Designing a nanobody against a DSBA-like thioredoxin domain

The surface this nanobody covers is a loop and the helix that follows it, where nonpolar side chains mix with a few charged ones. It belongs to the target, a DSBA-like thioredoxin domain-containing protein from Burkholderiales.

Target sequence: MTIEAFFDFVCPWCLIGKRNLQAAASRLAEARPDVSLKLLWRSHQLLPDTPVGGFDYQAFYLARLGSLDAIARRRAQVRQAGSAAGVNFNFERIALLPNTAAAHDLVAYAAGHGDEVQVAALIERLFCAYFMDGEDIGDFSVLERLGLDSGLDRQGLAEHLEASPGRHGGSVRQLPPAGYAISGVPCFVFNGTQALSGAHPPDTIFEAMLRSVRG

Starting nanobody: QVQLVESGGGLVQAGGSLRLSCAASESTVTINMMGWFRQAPGPEREFVATILPGIGITYYRNSVKGRFTISRDNAKNTVYLQMNNMKPEDTAVYYCAAIRFGDNGSDGFIMYWGQGTQVTVSS

Predicted structure:
């Protein structure tokens, strides 16, 4: 069974969704050890027009949400859902809204040069660097460190980062499955035929996995 | 379409001051964010300062805090960047930018850029 996970790093629901997908995958491995699961991570940059160097994070969300109270309410909602998934967001540490193209380029590089476990670990490190530590995941020194920490080869990684289209504010898009329009992230596409949109609980994802095993 | 016209760039000695202006073709109270970005030699445009024209709240890159002040005059549909105690590393092309958000249910935005104005700080 193949699941394509569409995501962006500035989306906190994508981190929650990733954690819930992994919990559902662990349940599937126990319930149906005969089923082979392949996870494919698909780039879906939400804010592709973000300048290289990013925006001020607080300014962007104050302008977007209209008030400090609206920001606090959205953060409380996300934190409550995150707590159920074991995620503790530190939104107050985030200084910049990054262009995520280079981070997605790094994930794509890792997918060609690492195993599935290394790719999932890199994605987790990138999410945590942004949402927990408030690091600029559009910064190439940060990306290099995270790539090395995930086990990527030092020289190959350095050459990749130098050549990355995201260095110049490029947009990274992976095509959705034929006949699907991705309207939001996270989105999980099962065997290229069924889509589950949103950061659903592990039980809901697991039920979708079981339906897709039979068809 | 929002059109932005910068003015006030030029040559200044280190420690000097310069004031940039950005006139918008539309009412600034209808624009969600306005700000200044700069580009030194290289590919990267970096954020400098932002203002929310409707409510007047401002944000600054750490390296310019206390030296630069962004302000607005909504009656003239204009934002200003007052740059004091300038340093050679402030040398760049300065761009005015405006951001208008899409539909209320969308996270997307449209970004409008001015033509840029050269600022050069001599040592």
């Amino acid at each position: 069974m193949t699941i394509e996970a569409f995501f962006d790093f500035v989306c906190p629901w994508c981190l929650i969704g990733k954690r819930n997908l992994q919990a559902a995958a662990s349940r599937l491995a126990e319930a149906r050890p005969d089923v082979s699961l392949k996870l494919l991570w698909r780039s879906h940059q939400l804010l592709p027009d973000t300048p290289v160097g990013g925006f001020d994070y607080q300014a962007f969300y104050l302008a977007r949400l209209g008030s400090l109270d609206a920001i606090a309410r959205r953060r409380a909602q996300v934190r409550q859902a995150g707590s159920a998934a074991g995620v503790n967001f530190n939104f107050e540490r985030i200084a910049l809204l990054p262009n995520t193209a280079a981070a997605h380029d790094l994930v794509a590089y890792a997918a060609g040069h690492g195993d599935e476990v290394q790719v999932a670990a890199l994605i987790e490190r990138l999410f945590c660097a942004y949402f927990m530590d408030g690091e600029d995941i559009g910064d190439f020194s940060v990306l290099e460190r995270l790539g090395l920490d995930s086990g990527l080869d030092r020289q190959g990684l350095a050459e990749h980062l130098e050549a990355s289209p995201g260095r110049h504010g490029g947009s990274v898009r992976q095509l959705p499955p034929a006949g699907y329009a991705i309207s939001g992230v996270p989105c999980f596409v099962f065997n290229g035929t069924q889509a589950l949109s949103g950061a659903h609980p592990p039980d809901t994802i697991f039920e979708a996995m079981l339906r897709s095993v039979r068809g | 379409q929002v059109q932005l016209v910068e003015s006030g760039g030029g040559l200044v000695q280190a420690g000097g001051s310069l004031r940039l202006s950005c006139a918008a073709s539309e009412s600034t109270v209808t624009i969600n964010m306005m700000g200044w970005f700069r580009q030194a030699p290289g590919p990267e445009r970096e954020f400098v300062a932002t203002i929310l024209p409707g409510i007047g709240i401002t944000y600054y890159r750490n390296s310019v805090k206390g030296r630069f002040t962004i302000s607005r005059d909504n009656a003239k549909n204009t934002v200003y960047l007052q740059m004091n105690n300038m340093k050679p590393e402030d040398t760049a092309v300065y761009y005015c930018a405006a951001i208008r958000f899409g539909d209320n249910g969308s996270d997307g935005f449209i970004m409008y850029w001015g033509q840029g104005t050269q600022v050069t700080v001599s040592s």

All structures and binding outcomes here are computed, not measured. Numbering runs sequentially along each chain, without an antibody scheme. Mutations are always in the binder, and each variant is compared with the baseline, the best design so far.

Q: Would the Asp107Glu, Met111Glu variant be predicted to bind less well than the starting design?

A: Yes, far less well, with no reliable pose. In CDR3, Asp107 only grazes the target's Leu47 and Arg64, while Met111 rests on its Pro51 and Phe55. A charge probably suits that nonpolar patch poorly.

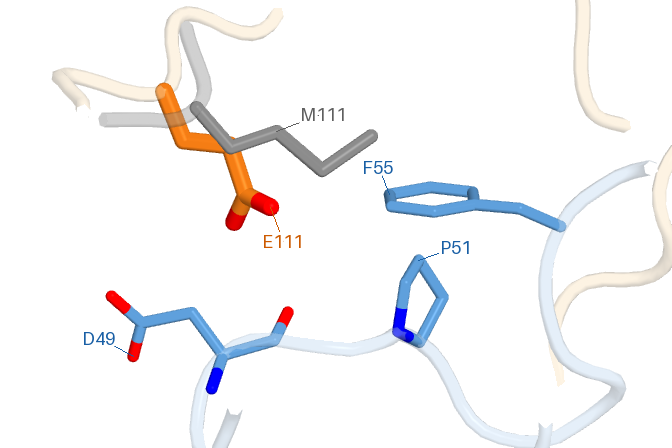
Met111Glu overlaid on the earlier pose near Asp49, Pro51 and Phe55, with the old side chain gray, the new one orange and target residues blue. Dashes in these pictures mark polar contacts in a single prediction; the text follows the consensus of the predictions, so the two can differ.

Q: May I ask whether Met33Leu with Tyr59Asn is bad news for predicted binding?

A: No, it is good news. In CDR1, Leu33 keeps the target's Ala59 and Ala63 but loses Phe60. In CDR2, Asn59 gives up the target's Gln58 and Leu62, keeps Ala59 and adds a hydrogen bond to Asp56, which may repay the lost packing. Framework Phe47 also gains the target's Leu96. Both mutations enter the baseline, with neither credited alone.

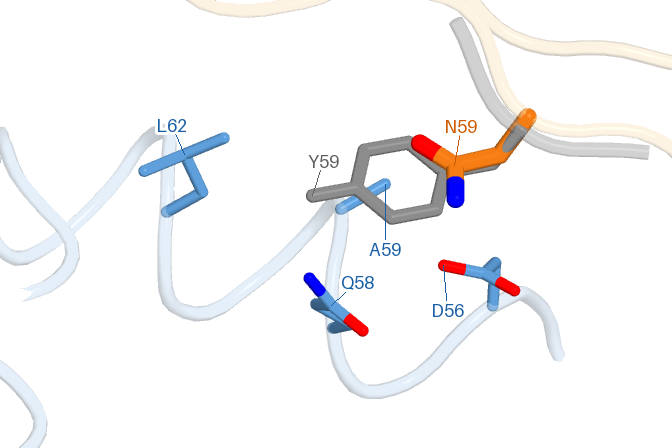
Tyr59Asn beside the target's Asp56, Gln58, Ala59 and Leu62.

Q: How would you characterise the predicted outcome of Asn59Asp with Phe109Ser?

A: Greatly impaired binding, with no dependable pose. Serine removes a CDR3 ring that lies against the target's Leu47, Asp49, Thr50, Phe55 and Phe60. Aspartate cannot donate asparagine's hydrogen bond and may repel the target's Asp56. Either could explain the loss.

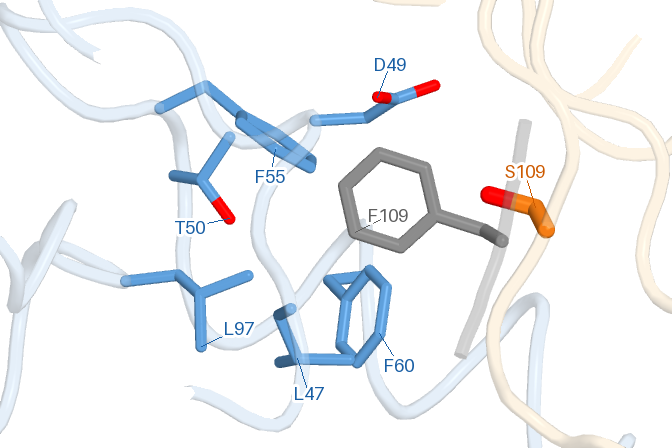
Phe109Ser overlaid on the earlier pose near Leu47, Asp49, Thr50, Phe55 and Phe60.

Q: Is Leu52Ile with Met111Glu predicted to harm or help the complex?

A: It is very harmful, and the pose is uncertain. Leu52 in CDR2 covers the target's Leu62 and Ala63. Baseline Met111 touches the target's Pro51 and makes a backbone hydrogen bond to Asp49, so glutamate there could meet a like charge.

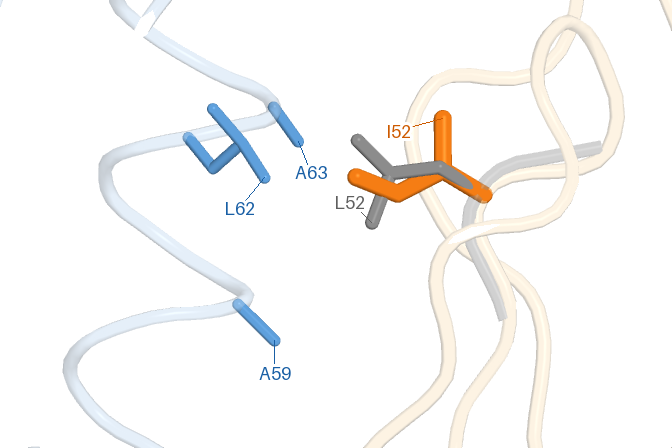
Leu52Ile overlaid on the earlier pose near the target's Ala59, Leu62 and Ala63.

Q: Would the Asn59Trp, Gly108Leu variant be expected to bind less well than the baseline?

A: Yes, much less well, without a trustworthy pose. Tryptophan replaces the small amide bonded to the target's Asp56, and leucine enlarges a CDR3 glycine that skims its Leu46 and Leu47. Both may be too bulky.

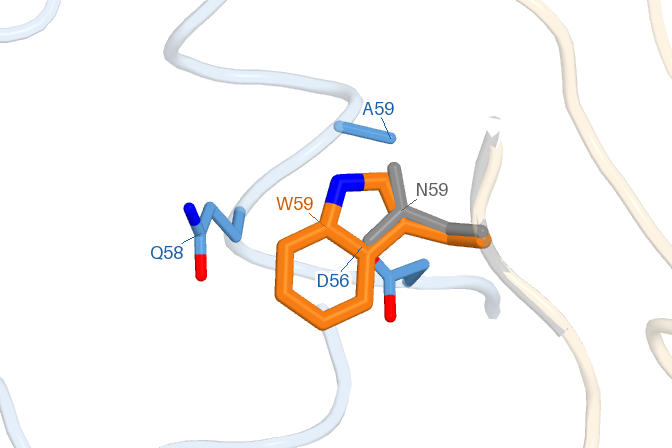
Asn59Trp overlaid on the earlier pose near the target's Asp56, Gln58 and Ala59.

Q: If you don't mind, is Asn59Tyr with Met111Gln bad news for modelled binding?

A: Yes, very bad news, and no clear pose emerges. Tyrosine displaces the amide bonded to the target's Asp56, but the starting design accommodates it. Suspicion therefore leans toward glutamine, a polar group beside the target's Pro51.

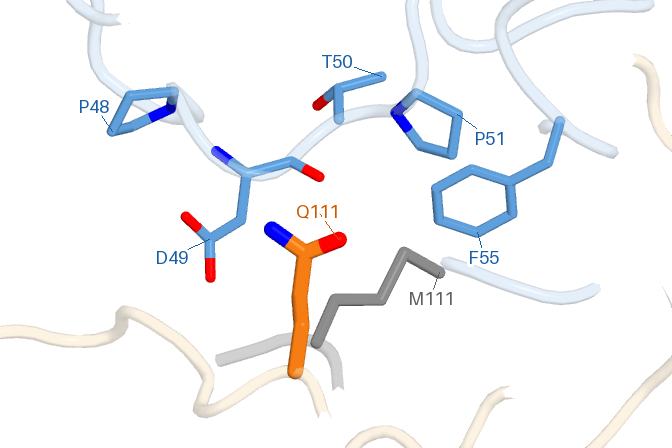
Met111Gln overlaid on the earlier pose near the target's Asp49, Pro51 and Phe55.

Q: What is the computed binding outcome of Asn59Tyr with Met111Glu?

A: Severely impaired binding, again without a reliable pose. The same contacts with the target's Asp56 and Pro51 are at stake. Glu111 now fares badly with three different partners, which implicates it without isolating it.

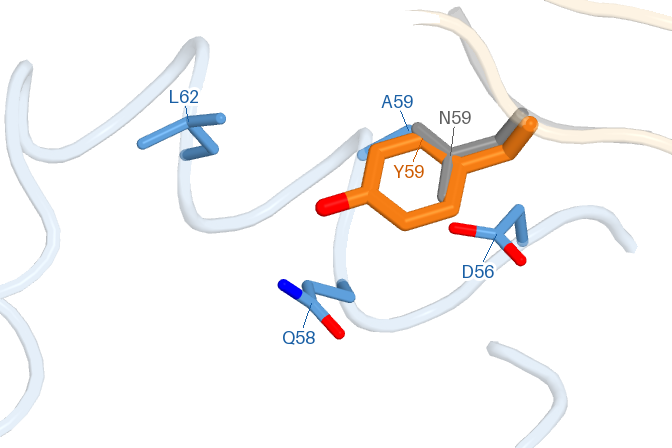
Asn59Tyr overlaid on the earlier pose near the target's Asp56, Gln58, Ala59 and Leu62.

Q: Is Phe101Leu with Phe109Trp harmful or helpful to the modelled complex?

A: Very harmful, leaving the pose in doubt. Phe101 in CDR3 lies against the target's Phe60, Ala63 and Arg64, and Phe109 also meets Phe60. Shrinking one side chain while enlarging the other may spoil this aromatic cluster.

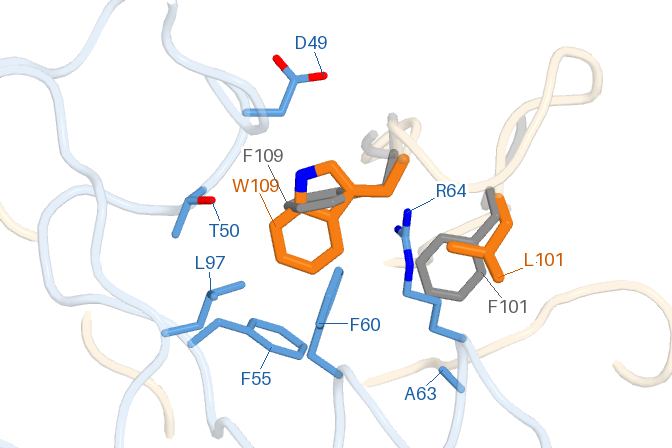
Phe109Trp and Phe101Leu among the target's Asp49, Phe55, Phe60, Ala63 and Arg64.

Q: Would Phe101Tyr with Ile110Arg be predicted to bind less well than the baseline?

A: Yes, far less well, with no credible pose. Tyrosine adds a hydroxyl to the ring beside the target's Phe60. Ile110 in CDR3 only brushes the target's Asp49, and an opposite charge there brings no evident benefit. The contacts do not single out a cause.

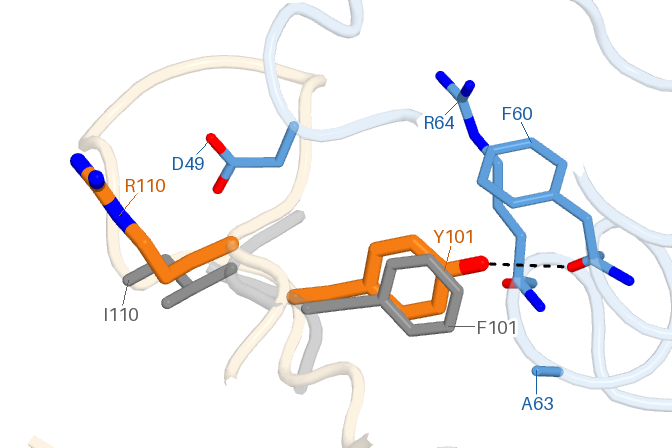
Phe101Tyr and Ile110Arg near the target's Asp49, Phe60, Ala63 and Arg64.

Q: May I ask whether Leu52Tyr with Phe101Met is bad news for predicted binding?

A: Yes, very bad news, and the placement is unreliable. Both original residues touch the target's Ala63. Tyrosine may crowd the helix there, while flexible methionine lacks a flat face to offer Phe60.

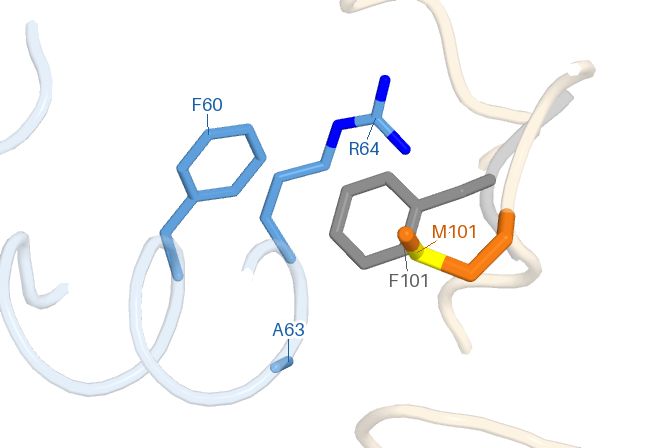
Phe101Met overlaid on the earlier pose near the target's Phe60, Ala63 and Arg64.

Q: How would you characterise the modelled outcome of Asp107Ser with Gly108Phe?

A: Greatly impaired binding. Baseline Asp107 forms a salt bridge with the target's Arg64, which serine merely grazes, and Phe108 hardly reaches the target's Leu46 and Arg64. The pose shifts: the binder's Phe47 and Phe109 both lose Phe55, and Phe109 also loses Thr50. Lost charge and added bulk may both contribute.

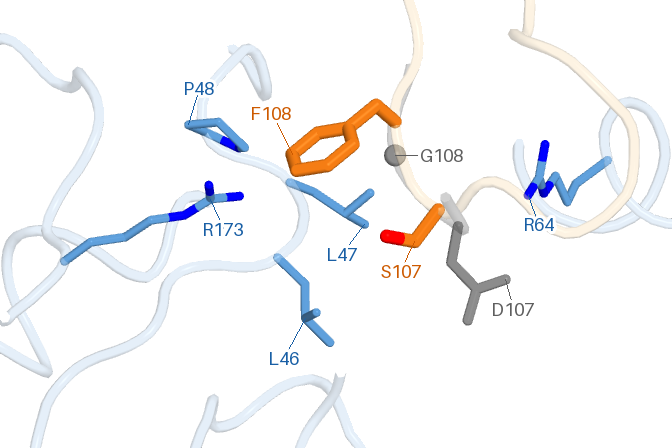
Gly108Phe and Asp107Ser near the target's Leu46, Leu47, Pro48 and Arg64.

Q: Is Phe101Val with Met111Leu expected to harm or help the complex?

A: It does great harm, and no convincing pose results. Valine is probably too short to span the target's Phe60, Ala63 and Arg64. Leucine stays nonpolar beside the target's Pro51, though its branching may fit differently.

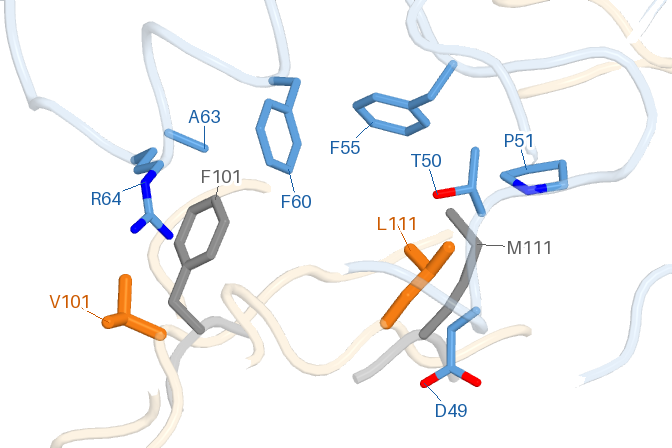
Met111Leu and Phe101Val near the target's Pro51, Phe55, Phe60, Ala63 and Arg64.

Q: Would the Leu33Lys, Ile110Val variant be predicted to bind less well than the baseline?

A: Yes, much less well, with an uncertain pose. Leu33 sits on the target's Ala59 and Ala63, which offer lysine no charge partner. That seems a likelier cause than trimming Ile110, which scarcely meets the target's Asp49.

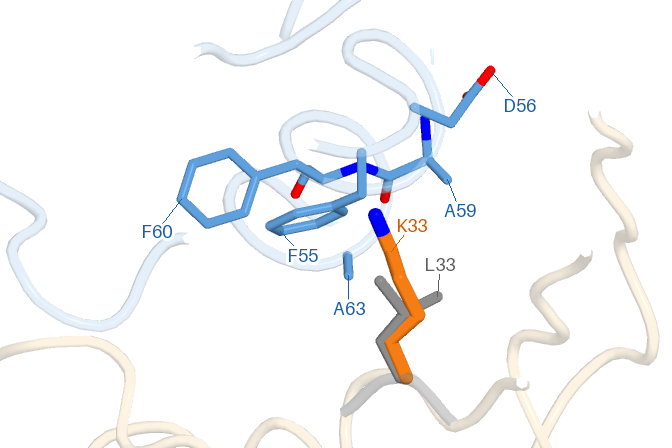
Leu33Lys overlaid on the earlier pose near the target's Phe55, Ala59, Phe60 and Ala63.

Q: If you don't mind, is Thr50Ser with Gly108Leu bad news for computed binding?

A: Yes, it is bad news. Ser50 in CDR2 grazes the target's Ala59 as threonine does, and Leu108 only skims its Leu46 and Arg173. The binder's Met111 gains Phe55, but its Phe109 loses Phe55, Asn59 loses packing against Asp56, and Phe47 loses Leu96. The cost appears indirect.

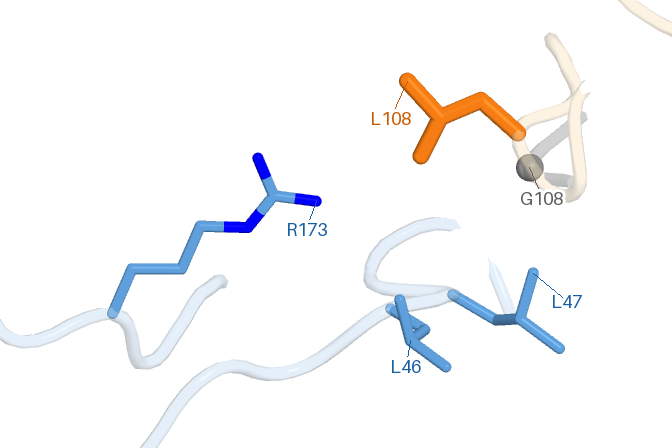
Gly108Leu near the target's Leu46, Leu47 and Arg173.

Q: What is the predicted binding outcome of Leu52Ile with Ile110Phe?

A: Severely impaired binding. Ile52 still covers the target's Leu62 and Ala63, and Phe110, like isoleucine, only brushes its Asp49. These unchanged contacts do not explain the drop.

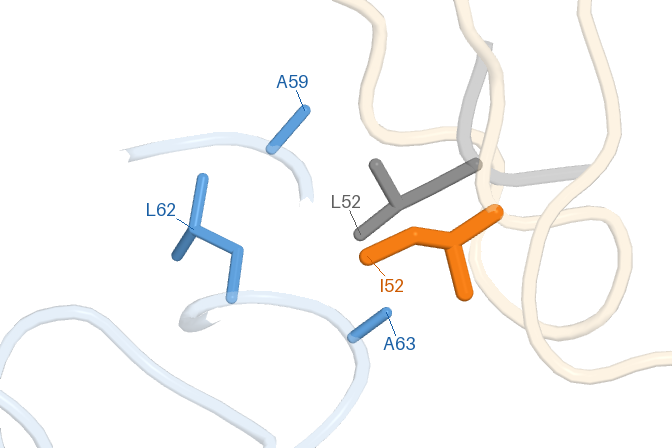
Leu52Ile beside the target's Ala59, Leu62 and Ala63.

Q: Is Ile57Val with Ile99Leu harmful or helpful to the modelled complex?

A: Helpful. Val57 in CDR2 retains the contact with the target's Leu62. Leu99 in CDR3 keeps the target's Phe55 and also reaches Phe60, while Met111 gains Phe55. Fuller packing around these rings plausibly explains the gain, though neither mutation is tested alone. Both join the baseline.

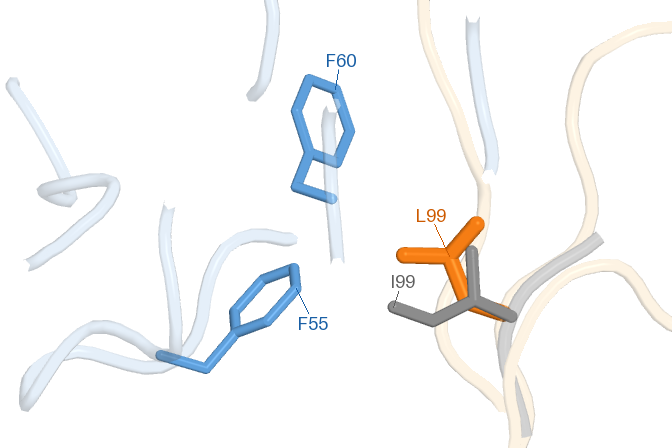
Ile99Leu beside the target's Phe55 and Phe60.

Q: Would the Ile55Leu, Asn59Val variant be expected to bind less well than the baseline?

A: Yes, less well. In CDR2, position 55 trades a slight touch of the target's Leu62 for packing on Gly66. Val59 keeps the target's Ala59 but loses Asp56, perhaps for lack of a polar group. Met111 gains the target's Asp49 but loses Pro51, and the binder's Phe47 and Phe109 lose Phe55.

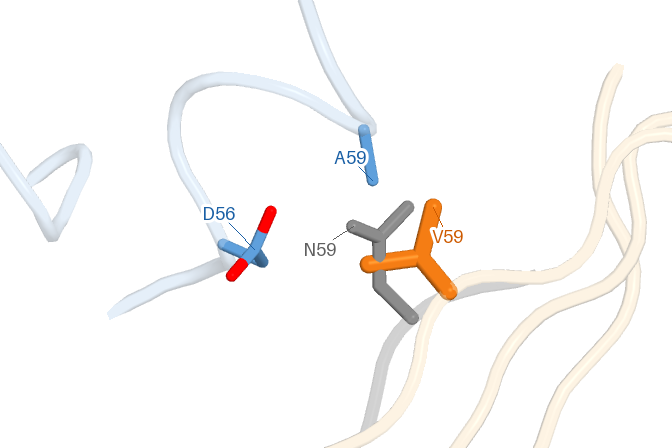
Asn59Val beside the target's Asp56 and Ala59.

The best design carries Met33Leu, Ile57Val, Tyr59Asn and Ile99Leu. It is predicted to bind far better than the start, with a confidently modelled interface.

Final sequence: QVQLVESGGGLVQAGGSLRLSCAASESTVTINLMGWFRQAPGPEREFVATILPGIGVTNYRNSVKGRFTISRDNAKNTVYLQMNNMKPEDTAVYYCAALRFGDNGSDGFIMYWGQGTQVTVSS

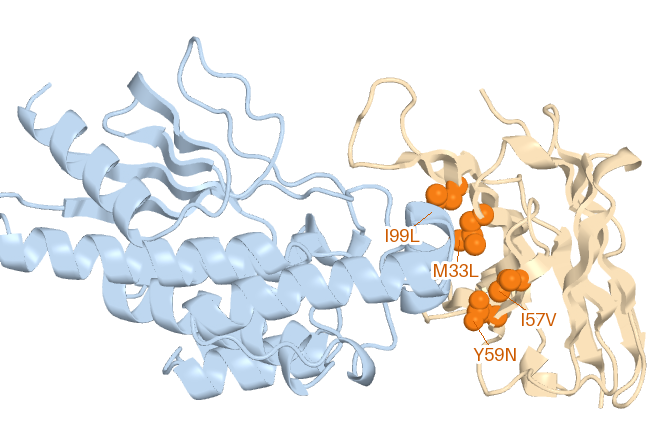
The final complex, target pale blue and binder pale orange, with side chains changed from the start as orange spheres.

What this target wants, according to the predictions, is close nonpolar packing around its Phe55 and Phe60. The binder supplies this through phenylalanines at 101 and 109, Leu99, Met111 and Leu33, which now contacts Phe55. Framework Phe37, Phe47 and Trp113 help cover the target's Pro51 and Phe55, while Leu52 and Val57 meet its Leu62.

The favored polar contacts are the binder's Asp107 with Arg64 and its Met111 backbone with Asp49. Asparagine is favored at binder position 59, beside the target's Asp56, although its hydrogen bond is absent from the final model.

The predictions argue against charge at binder position 33, polar side chains at 111, bulk at 108, and replacing Leu52, Ile110 or either CDR3 phenylalanine. Because every variant pairs two mutations, these preferences remain inferences.